Side-chain changes in a minibinder against a BlaI family regulator

A tyrosine on one of the target's helices marks this site, with a threonine beside it and two arginines nearby. The target is a BlaI family transcriptional regulator from Actinomycetes, and the binder is a helical protein of 76 residues. All structures and binding effects here, however plausible, are computed rather than measured.

Target sequence: MRAPRPTDHPRLGPLEAHVLDILWDRGPSSIREVITTLDGRPAYTTIATVLGHLVGKGLVETHKDGRSVRYAARTSREAHTASLMSHALDASHDRAASILHFVETIPEDDRALLRAYLATQHAQGER

Starting binder: SRTEPEEAAEMVKEELEELERRIDRAKREGDERAKRRVRRQARKALKFLEELREQFDMPDLDDYMERVRERLRALA

Structure prediction before any mutation:
């Protein structure tokens, strides 16, 4: 097994991504609750294995709930997305150029959002 | 109610019974692709359950697992 590169981020298979989406939408869930939400009703051991992989990737954590185990996403969907964006910048050859290109290519509404946020931060920092 | 561990046990029981039926069907029909699929699925399920056996209060789990193992040996 080769060591991951410092900038590598875990990739998700289709079922892993779907299960993580369920946890974001429903909150902490048992294996049974995940299965009940999925079309096709996959086998219990299949979903248990997928959840174990997500735990091993650091994306999901377990909590004991009496006699059962519940699985929860470690971060929000939005925080996960922000992590992916940070990872991409860390892998960038030229971070500053990458940021400028990103800002130039995103929709105008997103640029306005960024501008408004930064203006708020500037005003707070001046006082 | 005492539903969650008992319901998990029932889901595993049904999964193993379904594997038994699929193995029997693949053998009966001589479907080599189905034999490979069910063998792979059964091996994964058995490995998972062997690792979690001590975490479940499921006293008849070993009996169900052995029925699948016997069928896998006969499928070879």
């Amino acid at each position: 097994m080769r060591a991951p590169r410092p900038t590598d981020h875990p990739r998700l298979g289709p079922l892993e991504a779907h299960v993580l989406d369920i946890l974001w939408d429903r909150g902490p869930s048992s294996i049974r609750e995940v299965i009940t939400t999925l079309d096709g009703r996959p086998a219990y051991t299949t979903i248990a294995t997928v959840l174990g992989h997500l735990v091993g990737k650091g994306l999901v954590e377990t909590h004991k709930d009496g006699r059962s185990v519940r699985y929860a996403a470690r971060t929000s969907r939005e925080a996960h997305t922000a992590s992916l964006m940070s990872h991409a910048l860390d892998a960038s050859h030229d971070r500053a150029a990458s940021i400028l290109h990103f800002v130039e290519t995103i929709p105008e509404d997103d640029r306005a959002l960024l501008r408004a946020y930064l203006a708020t931060q500037h005003a707070q920092g001046e006082r | 109610s005492r539903t969650e561990p008992e319901e998990a046990a029932e889901m595993v029981k049904e999964e193993l019974e379904e594997l038994e039926r699929r193995i029997d069907r693949a053998k009966r029909e001589g479907d080599e692709r189905a034999k490979r699929r069910v063998r792979r699925q059964a091996r994964k399920a058995l490995k998972f359950l062997e690792e979690l056996r001590e975490q479940f209060d499921m006293p008849d789990l070993d009996d169900y697992m052995e029925r699948v193992r016997e069928r896998l040996r006969a499928l070879a």

Initially, binder Ala8, Met11, Val12 and Phe56 surround target Tyr44, while binder Glu15 hydrogen-bonds to target Tyr44 and Thr45. Each variant is made from the incumbent, the best design so far, and compared with it.

Variant 1. Problem: What does E7L do in the binder's first helix? Solution: Predicted binding is much stronger, and the change is kept. Binder Glu7 formed a salt bridge with target Arg32. Leucine still lies against that arginine, while the pose shifts and binder Glu4 takes over the bridge. The arrangement may satisfy both the arginine's hydrocarbon stem and its charged tip.

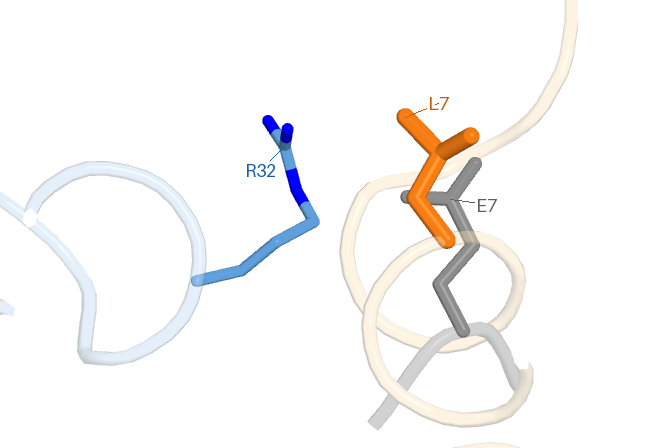
E7L beside target Arg32, with the old side chain gray, the new one orange and the target blue. Throughout, dashed lines are the polar contacts of just the one model drawn; the discussion ignores those that don't recur across predictions.

Variant 2. Problem: How does A8S, in the same helix, fare? Solution: Predicted affinity falls sharply, so alanine stays. Binder Ala8 rests against target Tyr44, whereas the serine variant cannot be placed reliably. A hydroxyl may be costly to bury beside the ring.

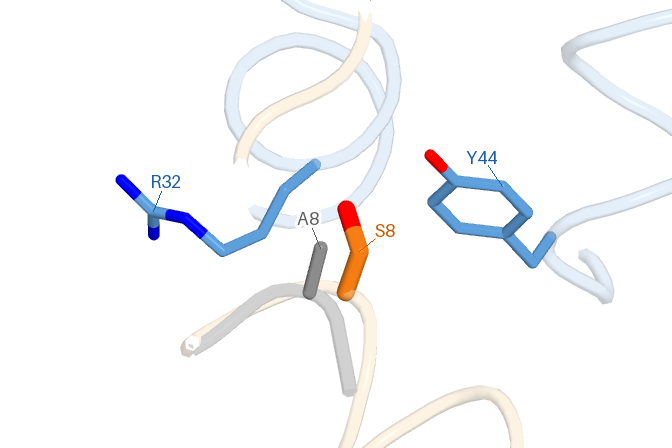
A8S laid onto the incumbent's pose, with target Arg32 and Tyr44.

Variant 3. Problem: What comes of V12L/E20M/F48Y, across the first two helices? Solution: Predicted binding is much weaker, and the incumbent stands. Binder Leu12 touches target Tyr44 as valine did, and position 20 has no lasting contact either way. The binder's ring at 48 keeps target Thr45 and trades Thr49 for Ala48. Elsewhere, binder Phe56 leaves target Tyr44 and binder Gln55 leaves target Val69. These losses may matter, but no single change can be blamed.

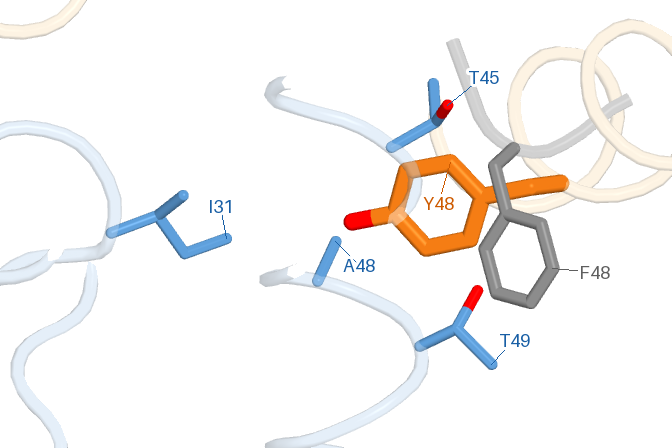
F48Y with target Ile31, Thr45, Ala48 and Thr49.

Variant 4. Problem: What comes of V12L/F48Y/L52N? Solution: Predicted affinity rises, and all three changes carry forward. Binder Leu12 meets target Tyr44, and binder Tyr48 now reaches that ring as well as target Thr45 and Ala48. In the second helix, binder Leu52 grazed target Tyr44 and Ala48, while asparagine makes no stable contact. Binder Asp57 also gains contact with target Arg67. Removing Leu52 may make room for Tyr48, although this variant also differs from the previous one in lacking E20M.

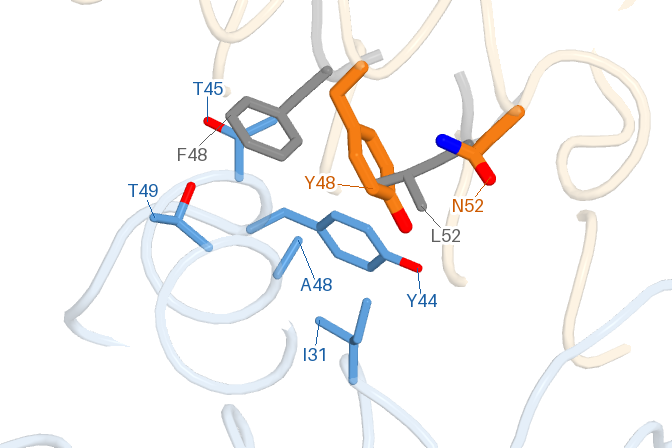
F48Y/L52N with target Ile31, Tyr44, Thr45, Ala48 and Thr49.

Variant 5. Problem: What happens when E15D shortens an acid in the first helix? Solution: Predicted binding is about the same, and glutamate is retained. Binder Glu15 hydrogen-bonds to the backbone of target Tyr44 and Thr45 and to the threonine's side chain. Aspartate keeps only the Tyr44 bond, but both it and binder Glu14 form salt bridges with target Arg41. These may offset the lost bonds and the broken bridge from binder Asp57 to target Arg67.

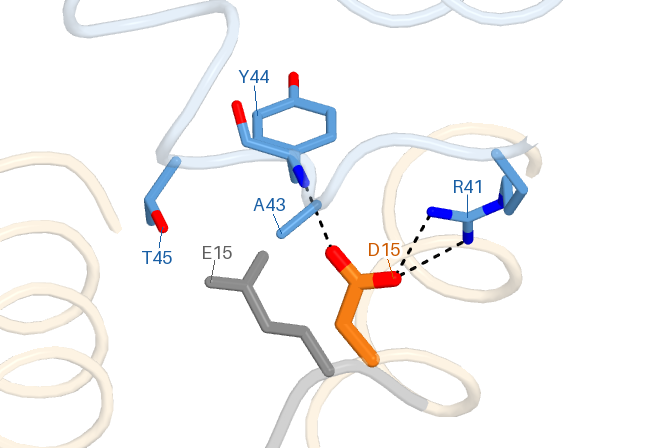
E15D with target Arg41, Ala43, Tyr44 and Thr45.

Variant 6. Problem: How does M11L/A45N/Q55V, in the first two helices, compare? Solution: Predicted affinity falls steeply, and the set is dropped. Binder Met11 spans target Arg32, Ile35 and Tyr44, but leucine misses the tyrosine. Binder Asn45 hydrogen-bonds to target Thr45 while binder Glu15 loses its hold there, suggesting competition. Binder Val55 only brushes target Arg67. The three effects cannot be separated.

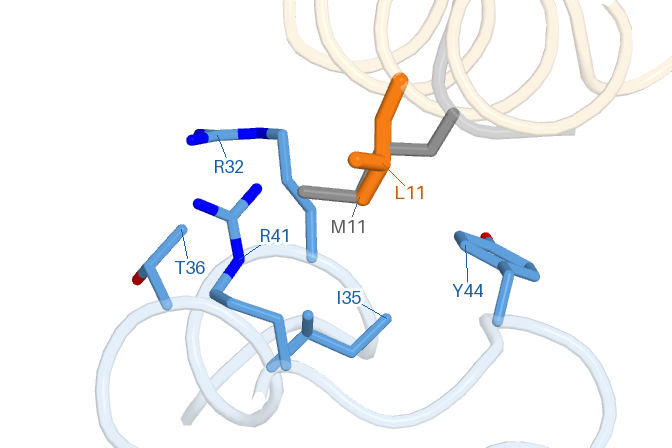
M11L with target Arg32, Ile35, Thr36, Arg41 and Tyr44.

Variant 7. Problem: What is the effect of L12I/E15R/A45G? Solution: Predicted binding is far weaker, so none is kept. No dependable pose emerges. Arginine cannot accept hydrogen bonds from the target backbone as binder Glu15 does, which is a plausible cause. Isoleucine's branching beside target Tyr44, or glycine loosening the binder's second helix, could also contribute.

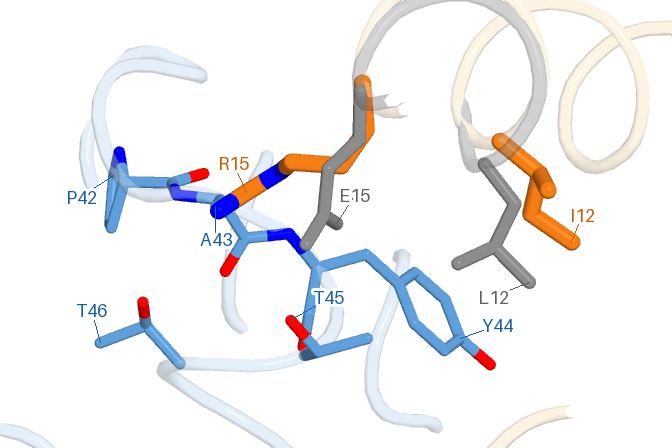
L12I/E15R laid onto the incumbent's pose, near target Ala43, Tyr44 and Thr45.

Variant 8. Problem: What does A45T do in the second helix? Solution: Predicted affinity is essentially unchanged, and alanine stays. Either binder residue only grazes target Thr45. Binder Gln41 gains a hydrogen bond to that threonine while binder Glu15 loses one to its backbone, perhaps an even exchange.

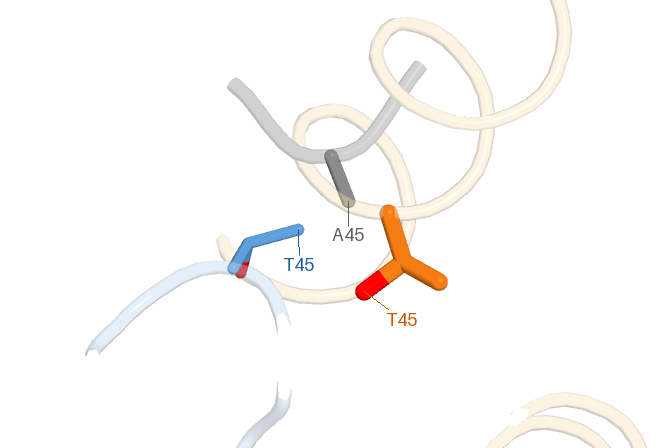
The binder's A45T beside target Thr45.

Variant 9. Problem: How does M11T fare in the first helix? Solution: A large fall in predicted affinity leaves methionine in place. Threonine touches target Tyr44 but loses Arg32 and Ile35, and the backbone hydrogen bonds from binder Glu54 and Phe56 to target Arg67 disappear. The short, polar side chain seems unable to cover the surface that methionine spans.

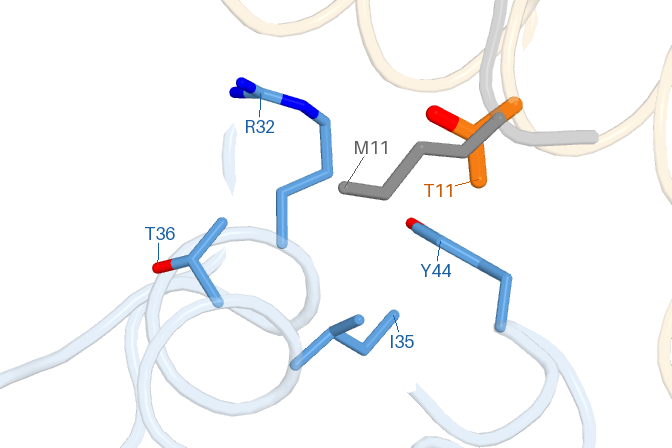
M11T with target Arg32, Ile35, Thr36 and Tyr44.

Variant 10. Problem: What follows from R2M/D60N/E70R, in the binder's loops and third helix? Solution: Predicted binding holds about level, and the incumbent remains. None of these positions steadily touches the target before or after, which probably explains why their charges matter little.

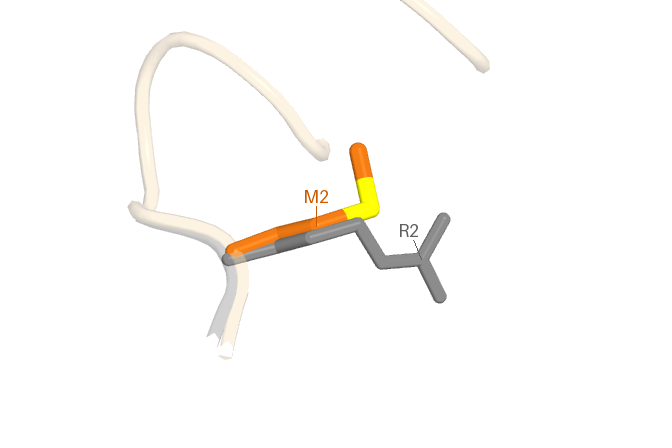
R2M, with no target residue near enough to draw.

Variant 11. Problem: How does P5H/A8M/F56L, in the first helix and a loop, compare? Solution: Predicted binding is weaker, and the changes are discarded. Binder His5 adds a hydrogen bond to proline's contact with target Arg67, and binder Met8 still meets target Tyr44. However, binder Leu56 loses both phenylalanine's contact with that tyrosine and its backbone bond to target Arg67. Binder Tyr48 also leaves the tyrosine, so thinner aromatic packing may be responsible.

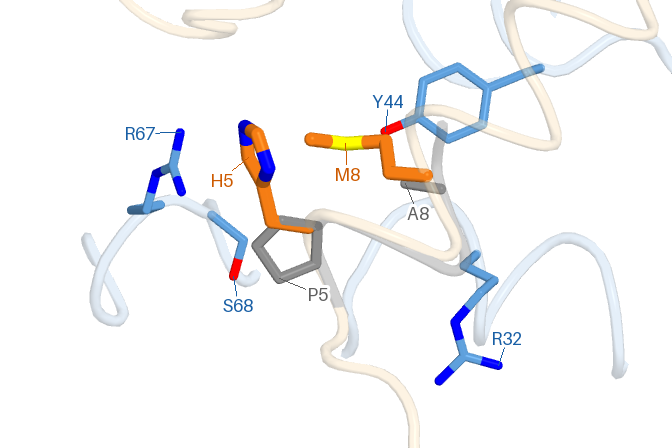
P5H/A8M with target Arg32, Tyr44, Arg67 and Ser68.

Variant 12. Problem: What happens when L7I swaps one isomer for another? Solution: Predicted affinity falls, so leucine stays. Both lie against target Arg32, but with isoleucine, binder Phe56 loses target Tyr44 and binder Glu54 loses its backbone bond to target Arg67. Branching closer to the backbone may alter how the first helix sits.

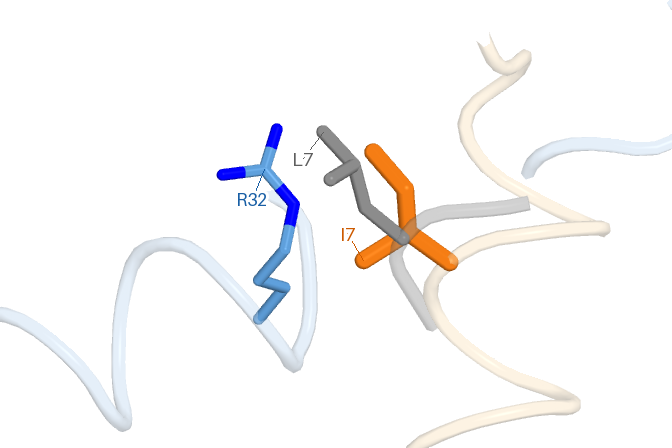
L7I beside target Arg32.

Variant 13. Problem: What does E54G do late in the second helix? Solution: There is no clear change in predicted binding, and the incumbent is retained. Binder position 54 hydrogen-bonds to target Arg67 through its backbone, and glycine does the same, so the side chain appears dispensable.

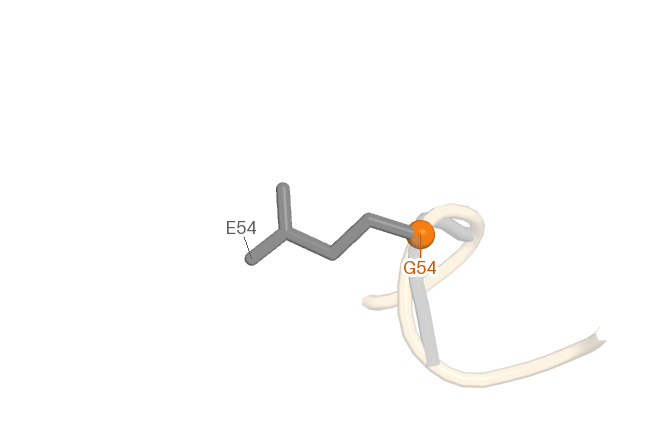
E54G, with no target residue close enough to show.

Variant 14. Problem: What comes of P5N/M11R/L12Y, all in the first helix? Solution: Predicted binding is far weaker, and nothing carries forward. The original residues touch target Arg67, Arg32, Ile35 and Tyr44, but the variant has no trustworthy pose to compare. Binder Arg11 might repel target Arg32, and binder Tyr12 might crowd target Tyr44.

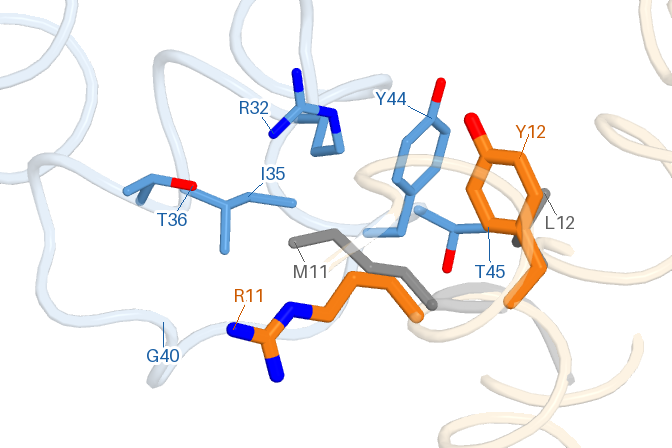
M11R/L12Y laid onto the incumbent's pose, near target Arg32, Ile35, Tyr44 and Thr45.

Variant 15. Problem: What is the effect of E15W? Solution: Predicted affinity falls a long way, and glutamate stays. The binder no longer settles into a reliable position. Tryptophan is bulky and has no carboxylate, so it presumably cannot replace the hydrogen bonds to target Tyr44 and Thr45.

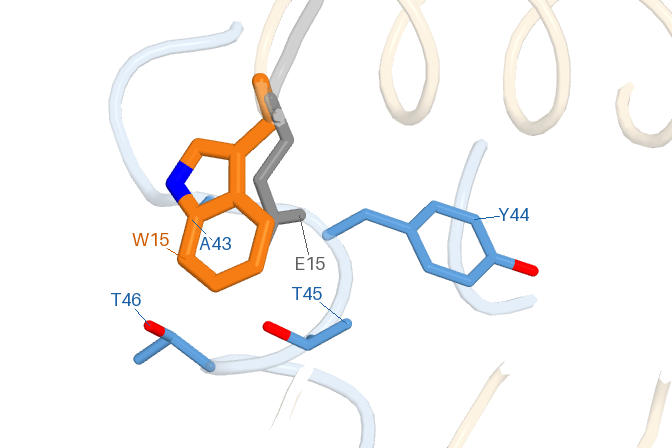
E15W laid onto the incumbent's pose, with target Ala43, Tyr44, Thr45 and Thr46.

Variant 16. Problem: How does Y48F/Q55M/E70R fare in the second and third helices? Solution: Weaker predicted binding leaves the incumbent in place. Binder Phe48 keeps target Thr45 and Ala48 but loses Tyr44, while binder Met55 and Arg70 make no lasting contact. Two backbone bonds to target Arg67 also go. The hydroxyl of binder Tyr48 may help seat its ring, though this variant does not isolate it.

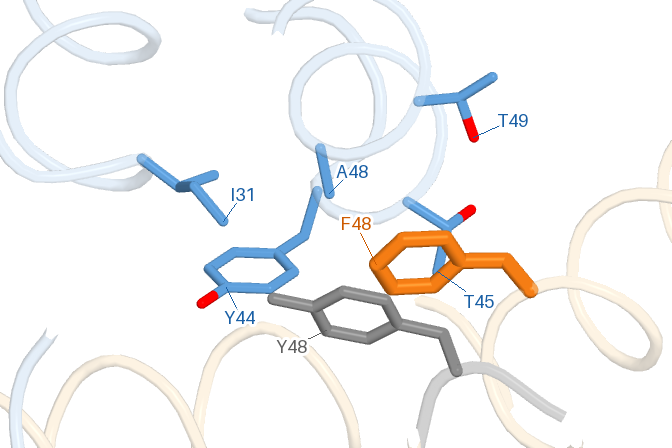
Y48F with target Ile31, Tyr44, Thr45, Ala48 and Thr49.

Variant 17. Problem: What does A8K do in the first helix? Solution: Predicted binding is much weaker, so alanine remains. Lysine still touches target Tyr44, but binder Tyr48 loses that ring and binder Glu54 loses its bond to target Arg67. The same losses accompany A8M in variant 11, suggesting that long side chains here displace their neighbours.

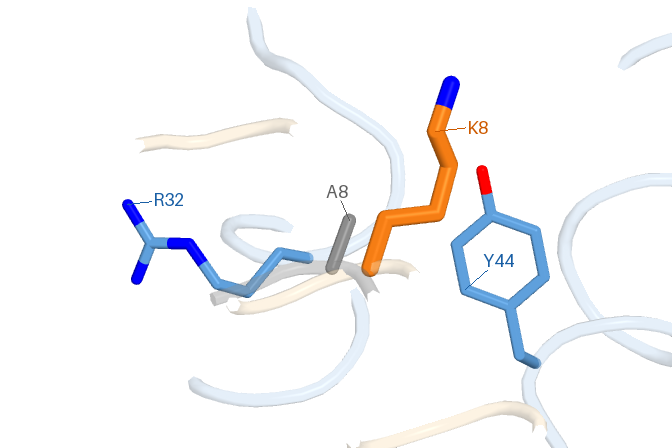
A8K with target Arg32 and Tyr44.

The best design overall is variant 4, which carries E7L/V12L/F48Y/L52N and has much stronger predicted binding than the start.

Final binder: SRTEPELAAEMLKEELEELERRIDRAKREGDERAKRRVRRQARKALKYLEENREQFDMPDLDDYMERVRERLRALA

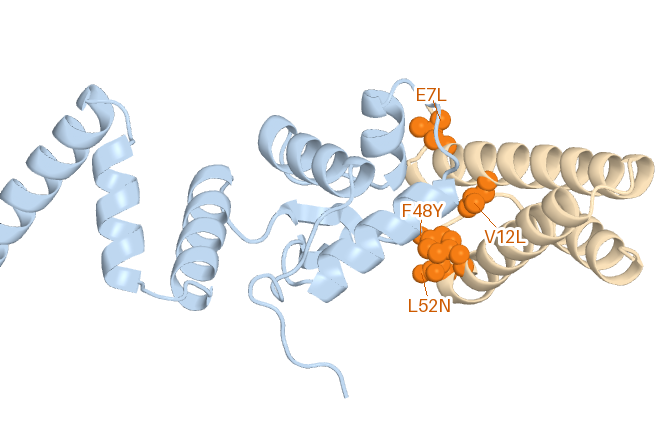
The final complex, with the target pale blue, the binder pale orange and side chains that differ from the start as orange spheres.

The predictions favor a binder that encloses target Tyr44 with a small nonpolar residue at 8, a long, flexible methionine at 11, an aliphatic residue at 12, and aromatic rings at 48 and 56. They favor an acid at binder position 15 to accept hydrogen bonds from the target backbone, with glutamate and aspartate about equal. Target Arg32 is best served by binder Leu7 alongside it and binder Glu4 at its charge. Target Arg67 is held by binder Pro5, Asp57 and the backbone at 54 and 56.

On the binder, the predictions argue against polar or long side chains at 8, isoleucine at 7, threonine at 11, and bulky replacements for the acid at 15. They are largely indifferent to the changes tried at 2, 54 and 60.